A binder for this site on Archease, from a Planctomycetota bacterium, faced a mixed chemical problem. The surface was rich in carboxylates, which are costly to bury without a partner, yet among them lay tyrosines and small nonpolar patches better suited to hydrocarbon. Nothing here was measured: the structures were predicted, and each sequence change was judged by how a model rated the resulting interface.

Target: MEDRRSRAVGTFTVFDHTADVGLDVRAESLEDLMATAGRAMFDQVLEDWPAEVDSRRQVRARPPTGLEGDLAELLVDWLQELLYRFETERLVPLEYDFQCVGPRDVRAEVGFGRFDPAVHRTRLEVKAVTYHGLQVRQDAGGWSARFILDV

Starting binder: SILDLFTKEELKELEEEAKRRYQEILVALTKEVRDASDGEKEEAKEIYEEMKEELQPELKAFVKEVRASM

The binder, a 70-residue minibinder, met the target with two helices and served as the first lead. Every substitution below was made in the binder.

The first variant combined Y22F, R34M and K45E. On helix 1, Y22 had rested on target P64 and R34 had formed salt bridges with target E87 and E125; on helix 2, K45 had paired with target E89. The predicted grip loosened sharply. F22 kept its contact and M34 lay against target E87 and T88, but the salt bridges were gone and E45 faced a like charge, probably a costly combination.

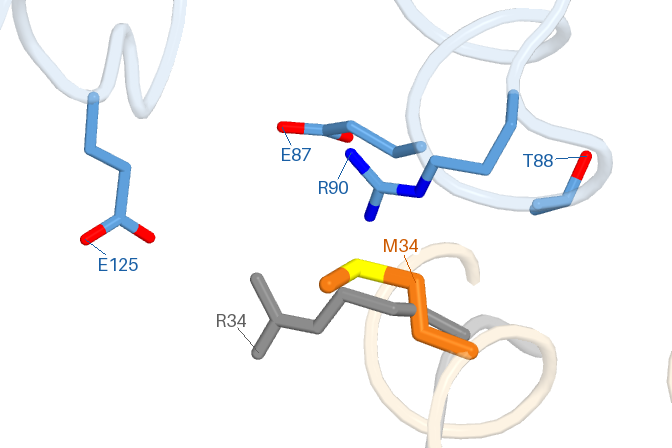
R34M beside target E87, T88, R90 and E125, with the old side chain gray, the new one orange and target residues blue. The close-ups each come from a single predicted structure, whose polar contacts are dashed; the discussion ignores those that don't recur across predictions.

K45F and Y48D replaced that same lysine and a helix 2 tyrosine that packed on target Y84 and hydrogen-bonded to target E81. Versus the current lead, predicted binding was far worse. The model found no reliable placement, plausibly because a cation and a ring had been removed and an acid added beside an acidic helix.

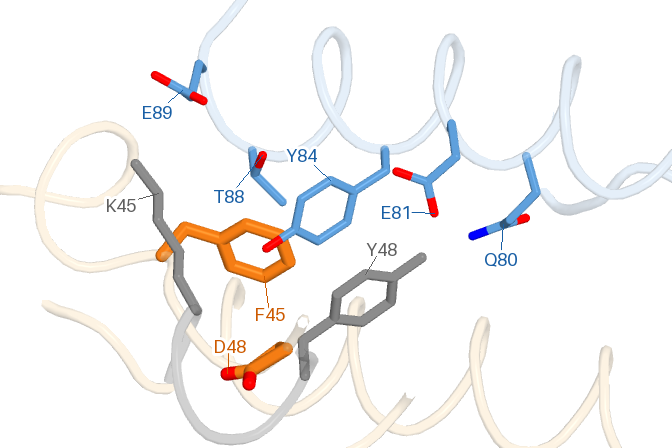
K45F and Y48D overlaid on the lead's pose, near target E81, Y84 and E89.

R34Q removed the arginine bridging target E87 and E125, while E53R changed a helix 2 position with no lasting contact. The consequence was weaker predicted binding. Q34 hydrogen-bonded to target E87, including its backbone, and R53 found no partner. Neutral hydrogen bonds seemed an incomplete replacement for charge pairing.

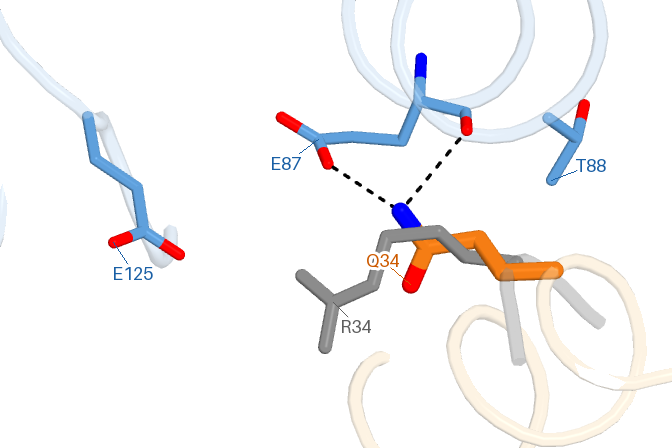
R34Q with target E87, T88 and E125.

Y22E and V63F altered residues on a target loop, the tyrosine touching P64 and the helix 2 valine touching T65 and L67. With them, the modelled binder appeared to hold much less tightly. E22 paired with target R62, F63 reached only T65, and binder K52 lost its bridge to target D77. The new ion pair apparently could not repay the disturbed packing.

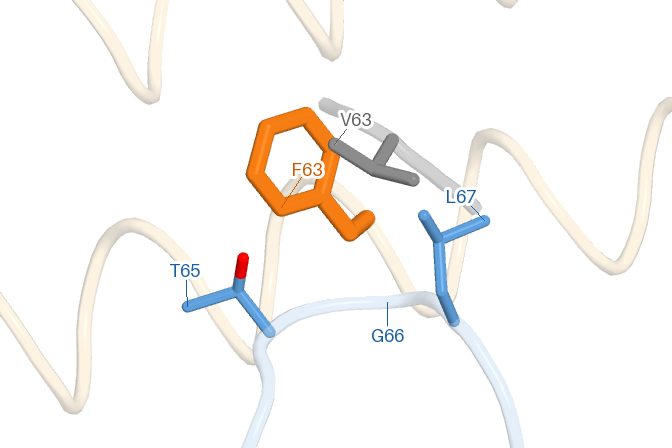
V63F with target T65, G66 and L67.

Next came R20D, Y48R and Q56G. R20 had grazed target Y131, Y48 had engaged target E81 and Y84, and Q56 had leaned on target P64. The binder was now expected to bind far less readily. It shifted position, with D20 and R48 lacking stable partners and G56 just brushing target T65. Lost packing may have let it slide.

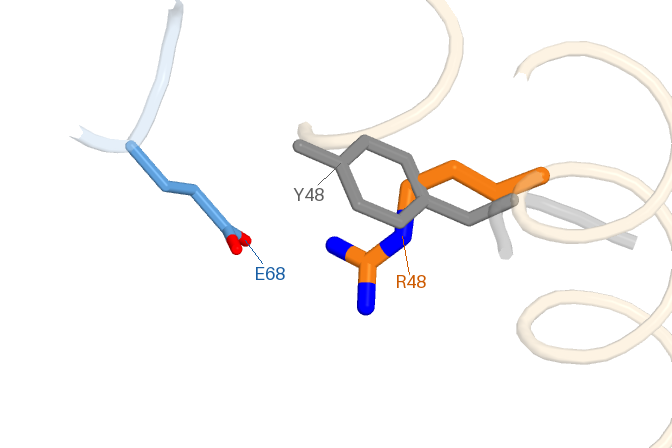
Y48R and target E68, with the old binder overlaid on the variant's pose.

R34H, K45E and V63N changed the partners of target E87 and E125, of E89, and of T65 and L67, respectively. The computed grip slackened greatly. H34 hydrogen-bonded to target R90 and N63 kept the loop contacts, but E45 again confronted target E89. The loss of both cations was the likeliest explanation.

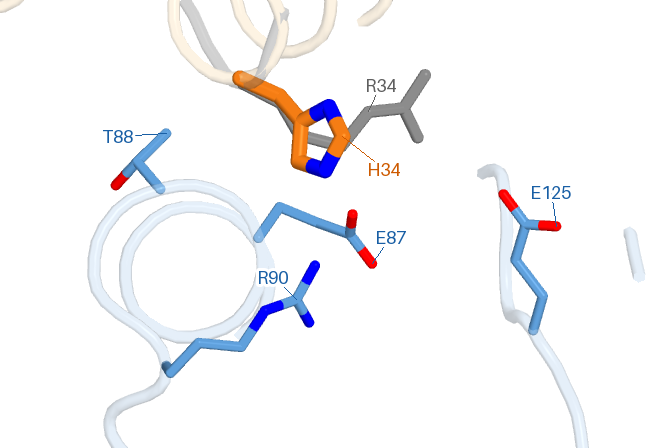
R34H with target E87, T88, R90 and E125.

Q23S, K60F and V63I followed. Q23, on helix 1, had hydrogen-bonded to target Q80 and the V129 backbone while packing on Y131; K60 and V63 had both touched target T65, and V63 also L67. Against the current lead, predicted binding was worse. F60 spread across target P64, L67 and E73, but I63 lost contact and S23 only skimmed V129 and Y131. Serine was perhaps too short to fill this space.

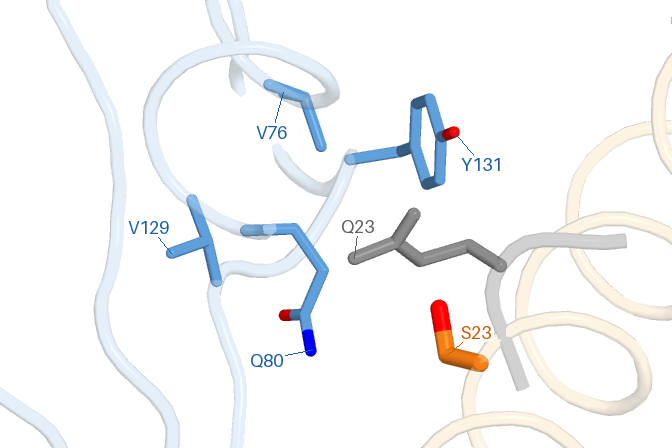
Q23S with target V76, Q80, V129 and Y131.

K41L and Y48I replaced a helix 2 lysine that brushed target T88 and the tyrosine on target E81 and Y84. The result was a large fall in predicted binding. L41 remained marginal and I48 still met Y84, but the E81 hydrogen bond disappeared, as did two from helix 1 to target Q80. A short, branched side chain may have supported this region poorly.

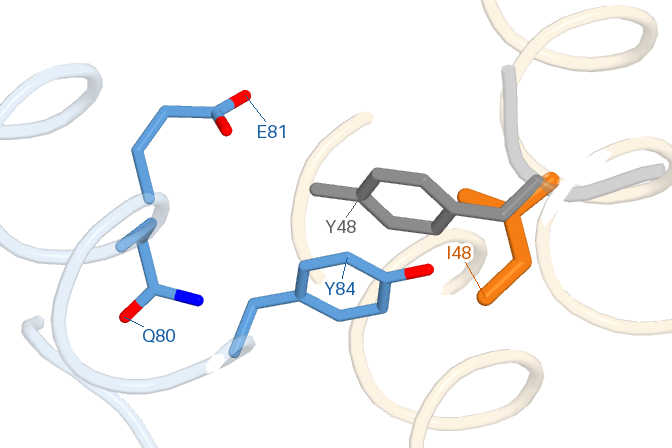
Y48I with target Q80, E81 and Y84.

L26I changed a helix 1 residue in faint contact with target Q80, and K52R changed the helix 2 lysine bridging target D77 and E81. The modelled binder appeared to hold about as tightly, and the lead was unchanged. I26 packed against Q80, while R52 kept both bridges but approached the like charge of target R62. Either cation seemed serviceable here.

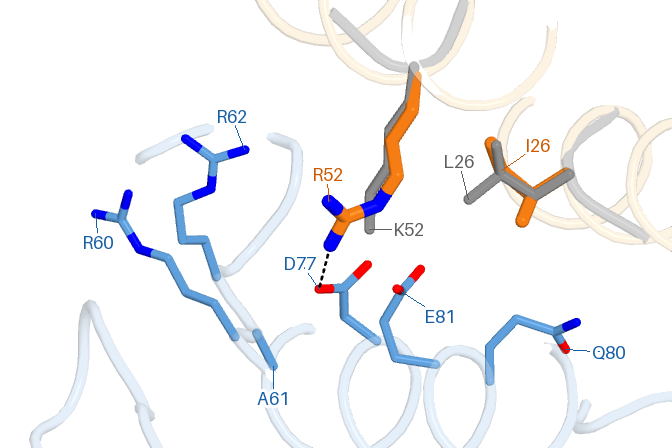
K52R and L26I with target R62, D77, Q80 and E81.

Q23M and E53D replaced the glutamine that met target Q80, V129 and Y131, and a glutamate with no regular partner. This binder was predicted to bind more readily and became the current lead. M23 packed on target Q80 without the old hydrogen bonds, D53 grazed target R62, and binder K60 gained target L67. Unlike serine, methionine could plausibly fill the space, and more cheaply than a polar amide, though neither substitution was tested alone.

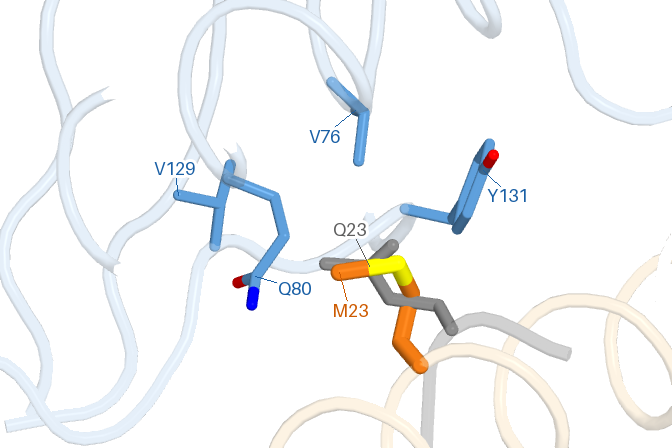
Q23M with target V76, Q80, V129 and Y131.

K19R, Y48F and R67A were made on this new background. K19, on helix 1, had bridged target D70 and E73 and packed on Y131; Y48 now touched only target Y84, and R67, on helix 2, target L67. The predicted grip weakened drastically. No dependable complex emerged, and the earlier contacts did not explain so large an effect.

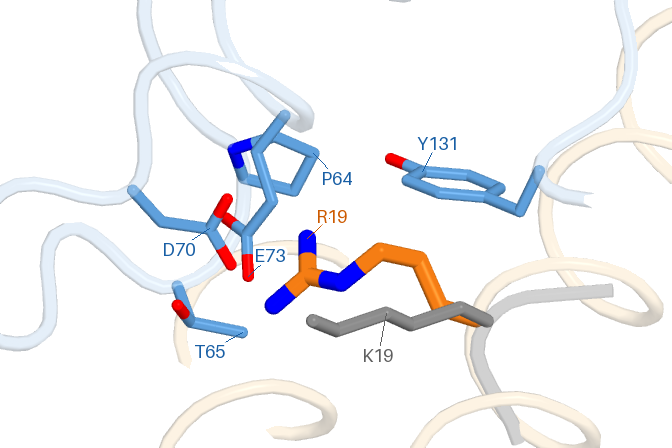
K19R overlaid on the lead's pose, near target D70, E73 and Y131.

Y22F, L26I and Y48H altered the tyrosines on target P64 and Y84, and a leucine now out of contact. Relative to the current lead, computed binding was worse. Both new rings kept their partners and I26 brushed target Q80, while binder K60 left target L67. Histidine may have been too small or polar, but the contacts gave little explanation.

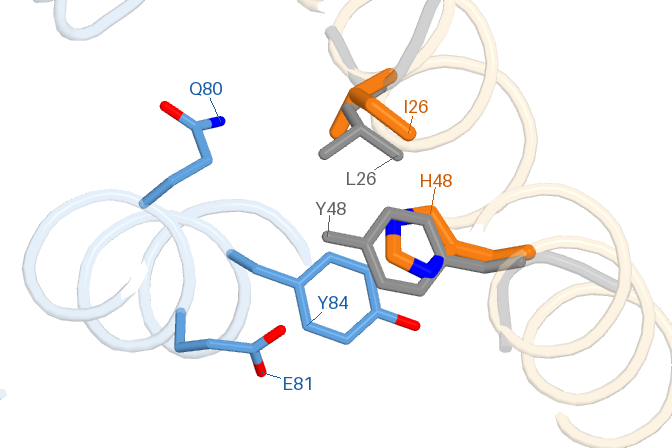
Y48H and L26I with target Q80, E81 and Y84.

K41Y, K45R and L59N changed helix 2 residues that grazed target T88, paired with E89 and packed on T65, respectively. Predicted binding deteriorated severely, leaving no trustworthy pose. Keeping a positive charge at position 45 was not enough, perhaps because asparagine made a poor stand-in for leucine on the loop.

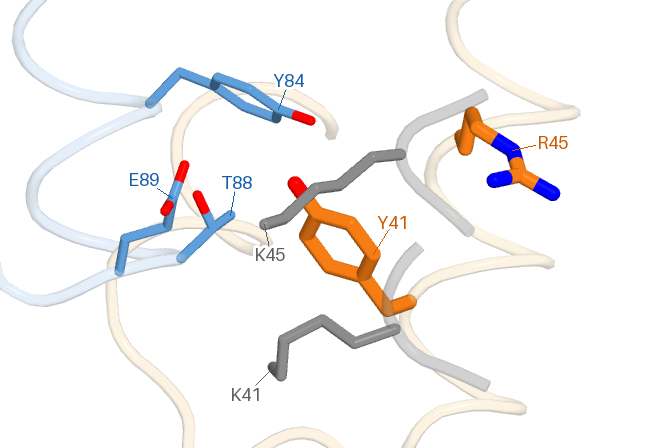
K45R and K41Y overlaid on the lead's pose, near target Y84, T88 and E89.

K45W, Y48F and K64Q replaced the partners of target E89 and Y84, and a lysine at the fringe of target L67. With these, the modelled binder appeared to hold far less tightly. It could not be placed with confidence; tryptophan's bulk and lack of charge were plausible causes.

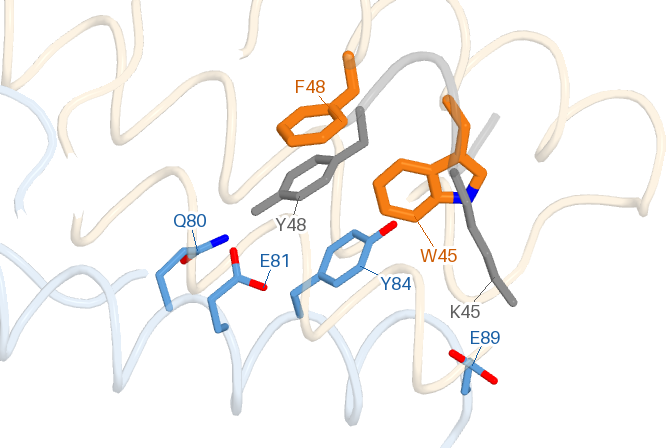
K45W and Y48F overlaid on the lead's pose, near target E81, Y84 and E89.

K45E, Y48P and R67H again changed the residues on target E89 and Y84, along with the arginine on target L67. The binder was expected to bind much less readily, and no convincing arrangement was found. Charge reversal and a helix-breaking proline were both likely liabilities.

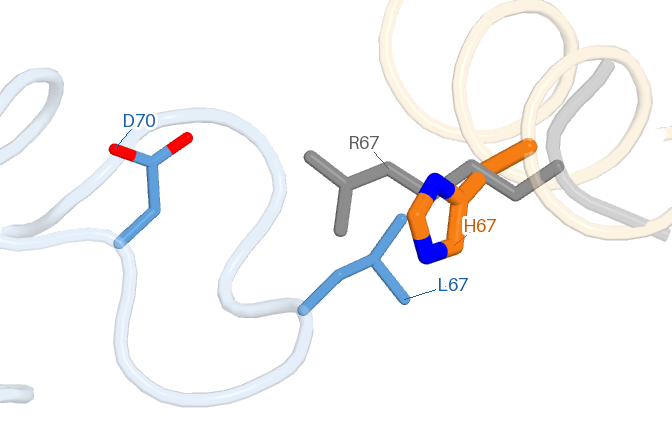
R67H overlaid on the lead's pose, near target L67 and D70.

K19Y, E32M and K64A replaced the lysine on target D70, E73 and Y131, an unengaged helix 1 glutamate, and the lysine skimming target L67. The predicted grip tightened, making this the current lead. Y19 hydrogen-bonded to target E73 and packed on E73 and Y131, A64 settled against L67, M32 stayed clear, and binder M23 gained target A128. Closer packing may have outweighed the lost salt bridges, although the credit could not be divided.

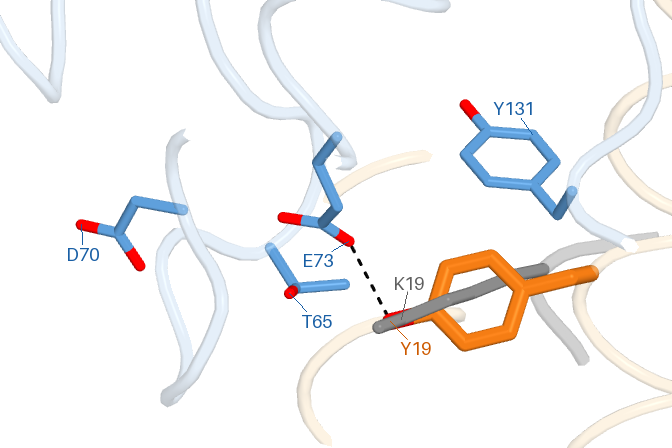
K19Y with target T65, D70, E73 and Y131.

V33D, D53Q and Q56I changed a helix 1 valine on target Y84 and T88, an aspartate then without a partner, and the glutamine on target P64. Versus the current lead, predicted binding was far worse, with no credible pose. Forcing a carboxylate into a packed position near target acids was the most likely cause.

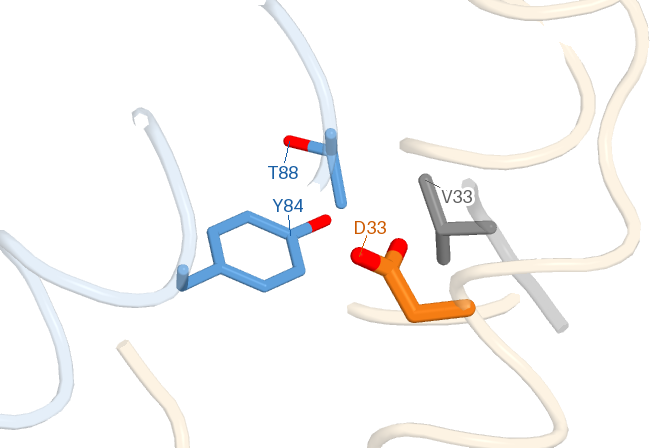
V33D overlaid on the lead's pose, near target Y84 and T88.

The best design overall carried K19Y, Q23M, E32M, E53D and K64A. It was predicted to bind better than the starting binder, through a confidently modelled interface.

Final binder: SILDLFTKEELKELEEEAYRRYMEILVALTKMVRDASDGEKEEAKEIYEEMKDELQPELKAFVAEVRASM

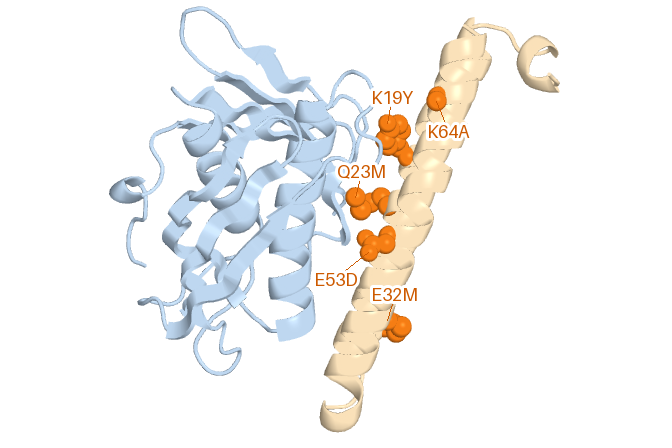
The final complex, with the target pale blue, the binder pale orange and side chains that differ from the start as orange spheres.

The predictions favored cations at binder positions 34, 45 and 52, facing target E87, E89 and the D77/E81 pair, with lysine or arginine acceptable at 52. They favored Y48 and V33 against target Y84; every variant that replaced Y48 fared worse, though each carried other substitutions too. Around target Q80, A128 and Y131, they preferred a long nonpolar side chain at 23 and a tyrosine at 19 that could also hydrogen-bond to target E73. The target loop from P64 to L67 suited packing by binder Y22, L59, V63 and a small residue at 64. The changes they argued against were acids at 22, 33, 45 or 48, neutral residues at 34, a short side chain at 23, and proline within the contacting helix.